# Minibinder design against a Clostridiaceae UPF0102 protein

Target, UPF0102 protein SAMN06296020_103104: MNQVTGKAGEQAALKHLIENGYQLVHRNYRCRLGEVDLIMRREKMLIFVEVKTRKSTQYGLPRESVTYAKQKKIYQIAQQYIQRYRINHLLFRFDVIEILCKNGEEQINHIENAFFFNG

Starting binder, 69 residues: MSELERQYAAVLRLIPKVIIKINKATDELMKAKDGGKKRFWKRRISRLLKIFEKYMNEAERLEKLIKAQ

Predicted starting complex, target first:
């Protein structure tokens, strides 16, 4: 079984972030609460990244983006991560990277501060 | 410790090392001021990312084999 689209999307997102100066902290961080696709750092900012891969805009829009339940879960994972590794001196934010695969080309849409928790 | 578990532990020790190399190369790319240096660091980052992906895939493969025992 080939899981190319999910992994390929995450690899493309990681390459994009690295080439734009983000530092890799963790890939596919998993804990009891769930998982986060990428954890990156840029200067004093810790960025938790969700990657969404689409094959074509003809079949759907990324309107089924990160749900409230998923946003809450990612927030909880972020809190657990920060506590576990004692990262109290960094700001943090939540990003979404959309990978659109169209006609053999990848288009990357990096959405900074895609969601917030606790209003 | 089984041979699979030994291999798994070895791969897990390599992953943080390659991440450090990737992050150092990222810093060098951001500092580079001429196109030649930028191309050099981009190529190195590309190679390091391929190695990182190889280690991540191998760790996943070994983990599945160990759990299937």
């Amino acid at each position: 079984m080939n899981q190319v689209t999910g992994k390929a999307g995450e690899q493309a997102a990681l390459k994009h972030l690295i080439e734009n100066g983000y530092q890799l902290v963790h890939r596919n961080y998993r804990c009891r609460l769930g998982e986060v696709d990428l954890i990156m750092r840029r200067e004093k900012m810790l960025i938790f990244v969700e990657v969404k891969t689409r094959k074509s805009t003809q079949y759907g829009l990324p309107r089924e983006s990160v749900t409230y339940a998923k946003q809450k879960k990612i927030y909880q994972i972020a809190q657990q991560y920060i506590q576990r590794y004692r990262i109290n001196h960094l700001l943090f934010r939540f990003d979404v990277i959309e990978i659109l695969c169209k006609n053999g080309e990848e288009q990357i849409n990096h959405i900074e501060n895609a969601f917030f928790f606790n209003g | 410790m089984s041979e699979l578990e030994r291999q798994y532990a070895a791969v897990l020790r390599l992953i943080p090392k390659v991440i450090i190399k990737i992050n150092k190369a990222t810093d060098e790319l951001m500092k580079a001021k001429d196109g030649g240096k930028k191309r050099f660091w981009k190529r190195r980052i590309s190679r390091l990312l391929k190695i990182f992906e190889k280690y991540m895939n191998e760790a996943e493969r070994l983990e599945k084999l160990i759990k299937a025992q």

The site spans a target helix (Lys7 to Asn20), a loop at Gly21 and a strand (Gln23 to Arg27). Two binder helices cover its nonpolar residues Leu14, Ile18 and Leu24. All structures and binding outcomes here are computed, and none has been tested experimentally.

Step 1. Changing phenylalanine 52 to histidine and methionine 56 to glutamine, both in the second helix, greatly improves predicted binding. His52 keeps the contacts with target Leu24 and Arg27 but gives up Leu14. Met56 lay against target Arg27, while Gln56 only grazes Arg27 and Asn28. Polar side chains may suit this charged edge, though the contacts do not explain so large a gain. Both substitutions are kept.

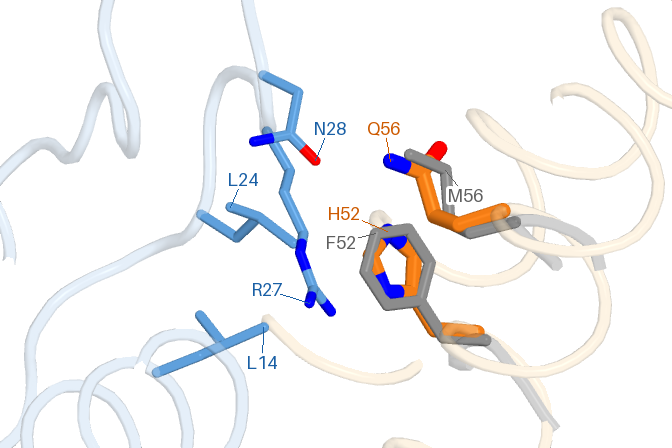
Phenylalanine 52 to histidine and methionine 56 to glutamine near target Leu14, Leu24, Arg27 and Asn28, with old side chains gray, new ones orange and target residues blue. Here and below, any dashes link polar atoms that lie close in one sampled model; the description keeps to bonds found in a majority of the models.

Step 2. Aspartate 27 to asparagine and serine 46 to aspartate together help modelled binding. Position 27, in the first helix, only brushes target Gln23 either way. In the second helix, Ser46 had no lasting contact, whereas Asp46 forms a salt bridge with target Lys15, despite the like-charged Glu19 nearby. The bridge may contribute, but its effect is not isolated. Both carry forward.

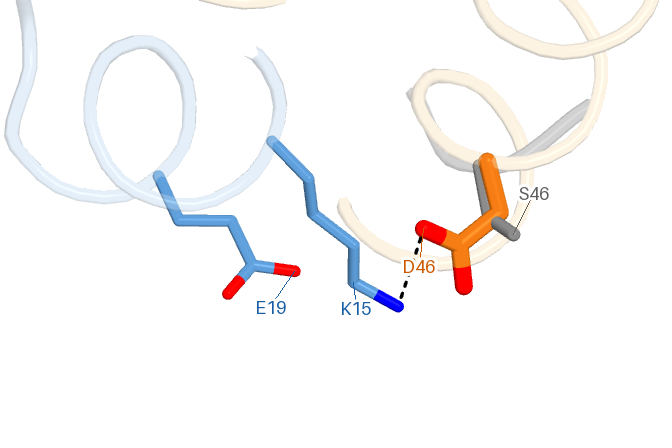
Serine 46 to aspartate, with target Lys15 and Glu19.

Step 3. Against the best design so far, leucine 49 to glutamate with glutamate 60 to aspartate is predicted to give a far poorer binder. No reliable complex emerges. Binder Leu49 rested on target Leu14 and Lys15, where a carboxylate could be costly to bury. The shorter Asp60 may also miss the salt bridge that Glu60 made with target Lys7. The pair is dropped.

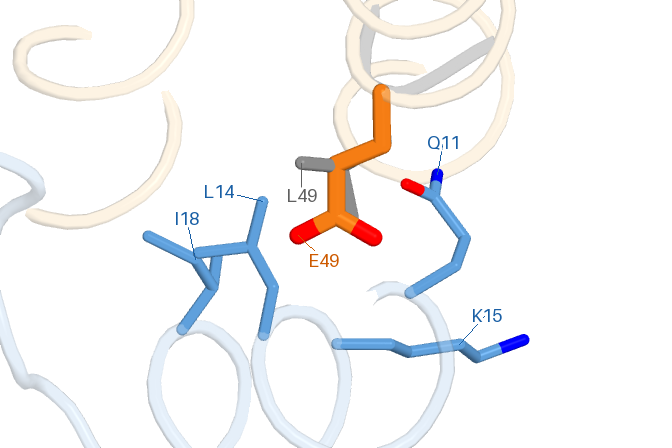
Leucine 49 to glutamate, overlaid on the earlier pose, with target Gln11, Leu14, Lys15 and Ile18.

Step 4. With isoleucine 22 to tyrosine and methionine 30 to valine, expected binding is sharply reduced. The binder's placement becomes uncertain. In its first helix, Ile22 sat against target Ile18, and Met30 reached Asn20 and Gly21. Tyrosine may be too bulky for the first spot and valine too short for the second. Neither is kept.

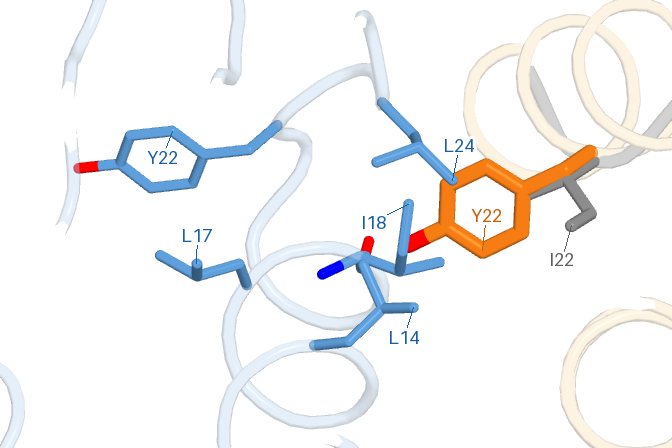
Isoleucine 22 to tyrosine, overlaid on the earlier pose, with target Leu14, Leu17, Ile18, Tyr22 and Leu24.

Step 5. Once asparagine 23 changes to glutamine and glutamate 53 to tyrosine, the binder is predicted to bind far more loosely. No dependable pose is found. Binder Asn23 touched target Gln23 and hydrogen-bonded to the backbone of Leu24, a geometry that an extra carbon could spoil. Binder Glu53 lay against target Gln11, where a ring may fit poorly. Both are discarded.

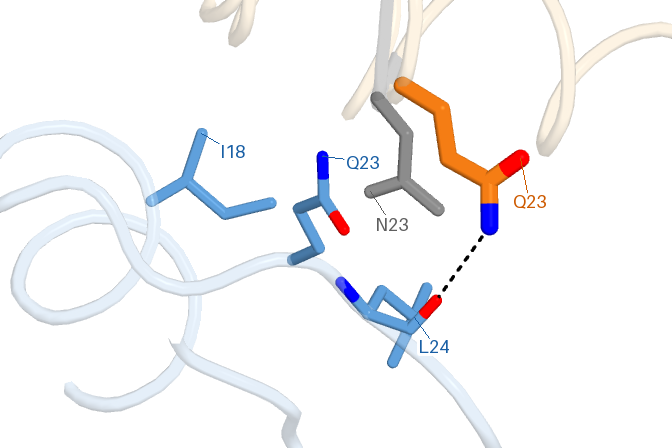
Asparagine 23 to glutamine, with target Ile18, Gln23 and Leu24.

Step 6. Asparagine 23 to lysine, paired with glutamate 53 to glutamine, severely impairs predicted binding. The pose is again unreliable. Glutamine preserves the shape of binder Glu53, so suspicion falls on the loss of Asn23 and its bond to the target backbone. The lost charge at 53 could also matter. The pair is set aside.

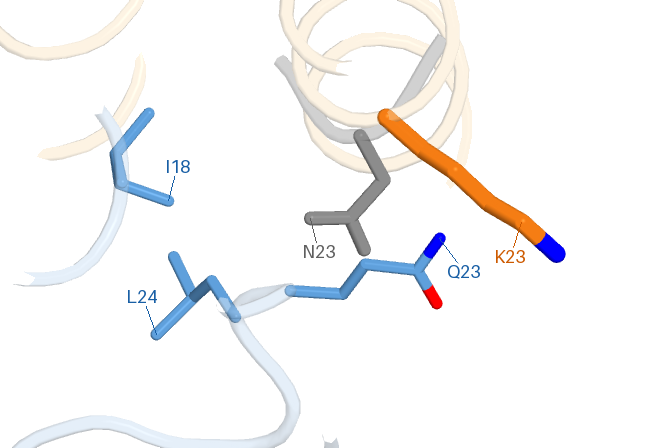
Asparagine 23 to lysine, with target Ile18, Gln23 and Leu24.

Step 7. Valine 11 to threonine and alanine 59 to lysine together help computed binding. Position 11, in the first helix, makes no lasting target contact before or after. Ala59, in the second, made none either, and Lys59 brings a positive charge near target Arg30, which would ordinarily repel it. The contacts do not account for the gain. This becomes the best design so far.

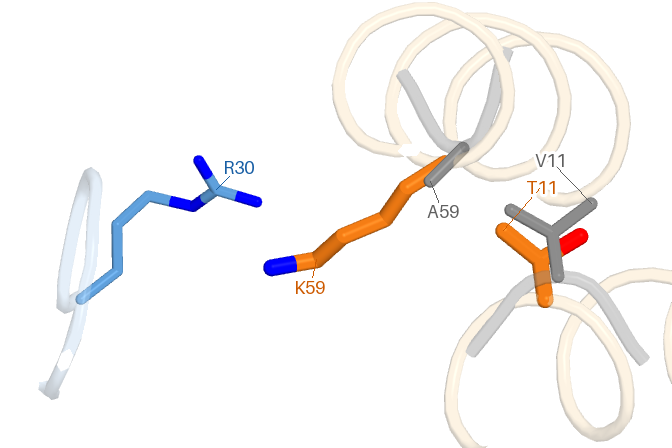
Alanine 59 to lysine and valine 11 to threonine, with target Arg30.

Step 8. Threonine 26 to methionine with aspartate 46 to asparagine is predicted to leave a poorer binder. Met26 retains threonine's contacts with target Ile18 and Gly21 and adds Gln23. Asn46 loses the salt bridge and only skims target Lys15, while binder Gln56 comes off target Arg27. The longer methionine may shift the binder's seating. Neither substitution stays.

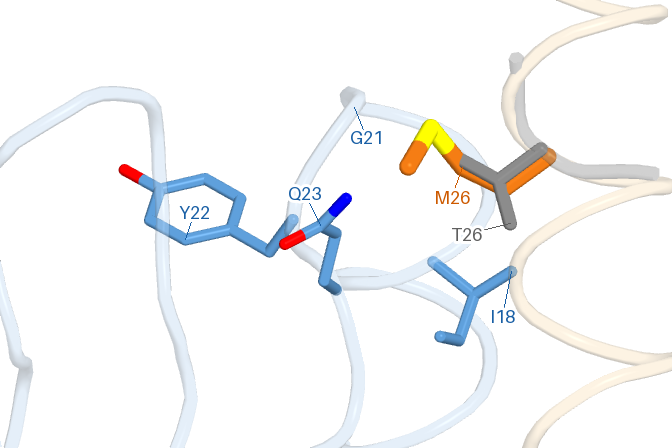
Threonine 26 to methionine, with target Ile18, Gly21, Tyr22 and Gln23.

Step 9. With leucine 29 to aspartate and leucine 49 to isoleucine, modelled binding falls steeply. No trustworthy complex results. Binder Leu29 leaned on target Glu19, which would probably repel an aspartate. Isoleucine keeps position 49 nonpolar, but branches closer to the backbone and may fit target Leu14 and Lys15 less well. Both are dropped.

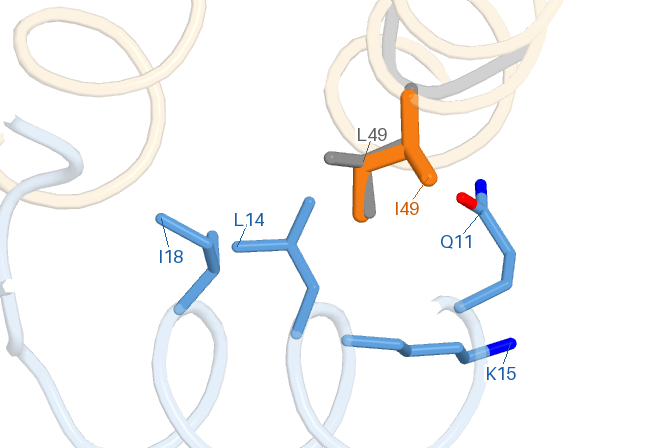
Leucine 49 to isoleucine, overlaid on the earlier pose, with target Gln11, Leu14, Lys15 and Ile18.

Step 10. After isoleucine 22 changes to threonine and glutamate 63 to isoleucine, the binder is expected to bind much more loosely. Its pose is unresolved. Threonine offers target Ile18 less nonpolar surface than Ile22 did. Isoleucine cannot replace the salt bridge between Glu63, late in the second helix, and target Arg30. Either loss could be responsible, and neither substitution is retained.

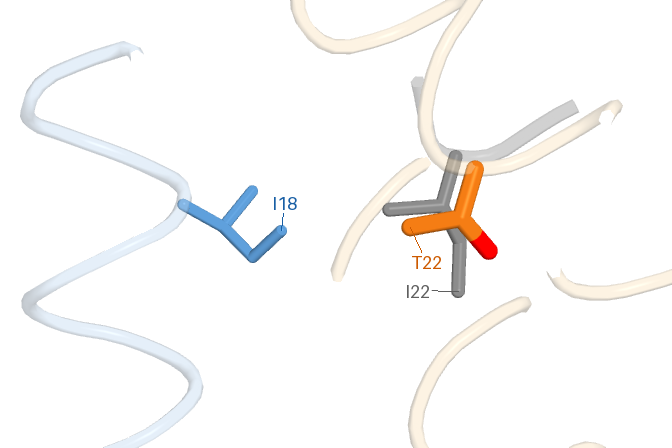
Isoleucine 22 to threonine, with target Ile18.

Step 11. Methionine 30 to glutamate with aspartate 46 to serine strongly impairs predicted binding. Glu30 hydrogen-bonds to the backbone of target Gly21 but loses methionine's contact with Asn20. Ser46 gives up the bridge to target Lys15, and binder Asn57 gains a hydrogen bond to target Lys7. The new bonds apparently do not make up for the losses, and the pair is discarded.

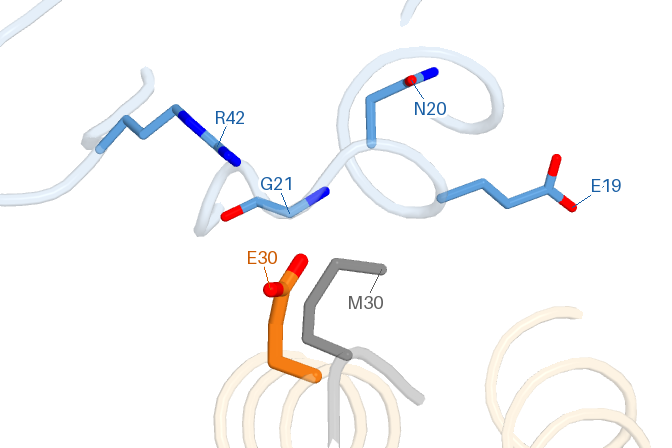
Methionine 30 to glutamate, with target Glu19, Asn20, Gly21 and Arg42.

Step 12. Leucine 29 to methionine and aspartate 46 to asparagine together neither help nor hurt modelled binding appreciably. Met29 rests on target Glu19 as leucine did, while binder Met30 loses touch with target Asn20. Asn46 forgoes both the attraction to target Lys15 and the repulsion from Glu19, which may roughly cancel. This points to Met26 as the likelier problem in step 8. The best design so far stands.

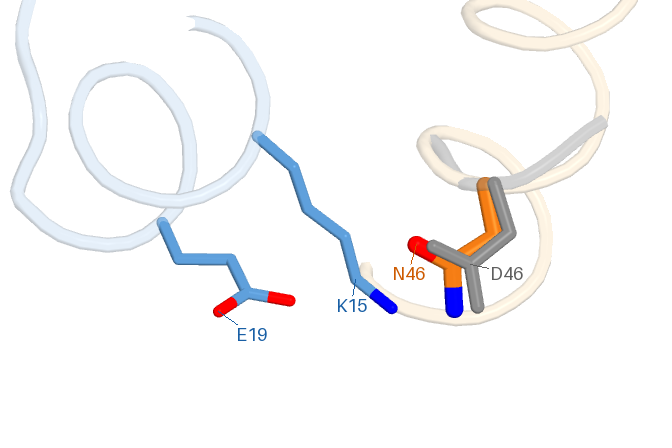
Aspartate 46 to asparagine, with target Lys15 and Glu19.

Step 13. Reverting asparagine 27 to aspartate and histidine 52 to phenylalanine is predicted to leave binding about unchanged. Position 27 still only brushes target Gln23, and Phe52 regains target Leu14. Binder Asn57 bonds to target Lys7, while binder Gln56 leaves Arg27. The gains of steps 1 and 2 may therefore owe more to Gln56 and Asp46, though the reversions could offset each other. They are not adopted.

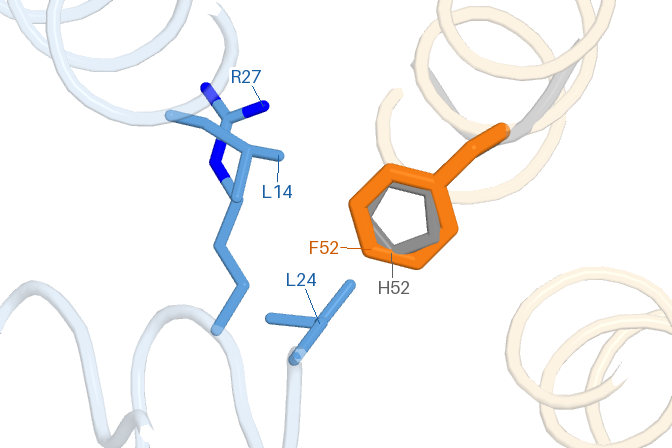
Histidine 52 to phenylalanine, with target Leu14, Leu24 and Arg27.

Step 14. With isoleucine 19 to leucine and glutamate 53 to serine, expected binding is greatly reduced. No reliable placement is found. Ile19, in the first helix, met target Leu24, and leucine's different branching may disturb that fit. Serine is probably too short to reach target Gln11 as Glu53 did. Both are dropped.

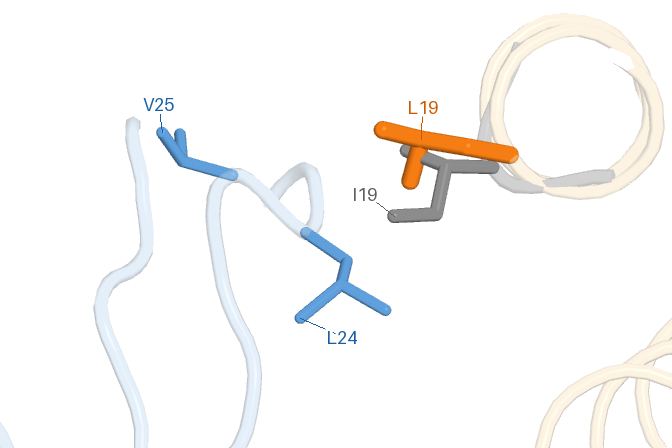
Isoleucine 19 to leucine, with target Leu24 and Val25.

Step 15. Once leucine 49 changes to arginine and glutamate 60 to aspartate, the binder is predicted to bind far more weakly. The complex is poorly defined. Arginine would put a bulky positive group by target Leu14 and Lys15. Asp60 is shared with step 3, however, so a weakened bridge to target Lys7 could explain both results. Neither is kept.

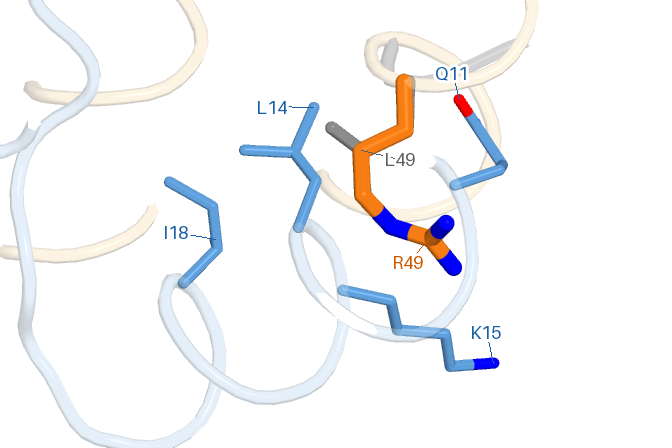
Leucine 49 to arginine, overlaid on the earlier pose, with target Gln11, Leu14, Lys15 and Ile18.

Step 16. Leucine 49 to alanine with glutamine 56 to tyrosine badly impairs computed binding. No convincing pose remains. Alanine would leave target Leu14 and Lys15 less covered. In the best design so far, Gln56 lies against target Arg27 and hydrogen-bonds to its backbone, which tyrosine is unlikely to reproduce. The pair is discarded.

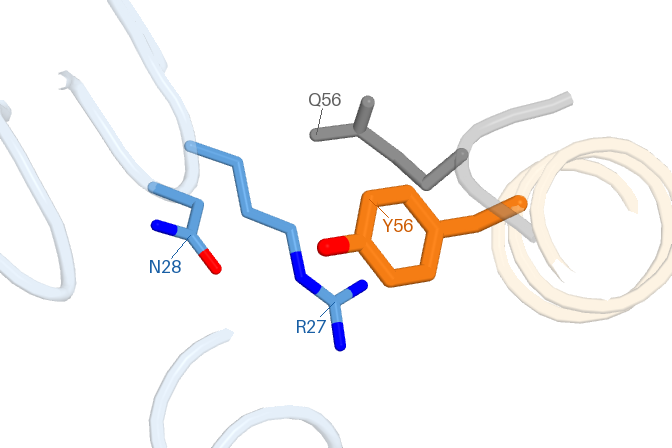
Glutamine 56 to tyrosine, with target Arg27 and Asn28.

The best design overall comes from step 7 and carries Thr11, Asn27, Asp46, His52, Gln56 and Lys59. It has a confidently modelled interface and is predicted to bind far better than the starting design.

Final binder: MSELERQYAATLRLIPKVIIKINKATNELMKAKDGGKKRFWKRRIDRLLKIHEKYQNEKERLEKLIKAQ

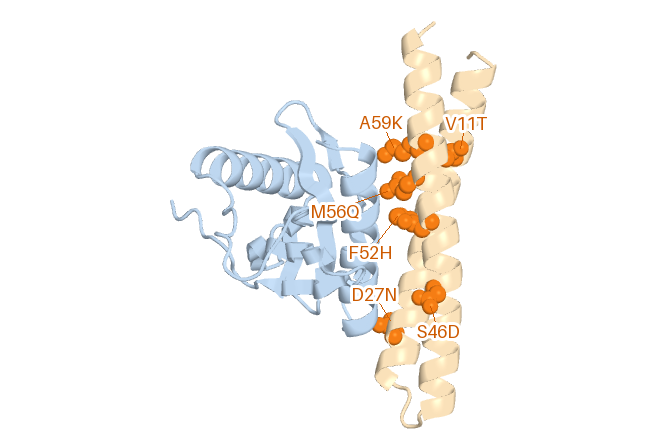
The final complex, with the target pale blue, the binder pale orange and side chains that differ from the start shown as orange spheres.

The predictions favor a closely fitted nonpolar center, with binder Ile19 on target Leu24, Ile22 and the small Thr26 on Ile18, Ile45 also on Ile18, and Leu49 on Leu14 and Lys15. Binder position 52 accepts histidine or phenylalanine. Near the target loop, they favor methionine at 30 and leucine or methionine at 29.

Around that center, they favor polar side chains of the right length. Binder Asn23 and Gln56 bond to the target backbone at Leu24 and Arg27, Glu53 meets target Gln11, and Glu60 and Glu63 pair with target Lys7 and Arg30. Binder position 46 appears to accept aspartate or asparagine.

The predictions argue against charge at binder position 49, acids at 29 or 30, longer residues at 23 or 26, a shorter acid at 60, and reshaping 19, 22 or 49. Every substitution was tried alongside another, so these preferences for individual positions remain inferences.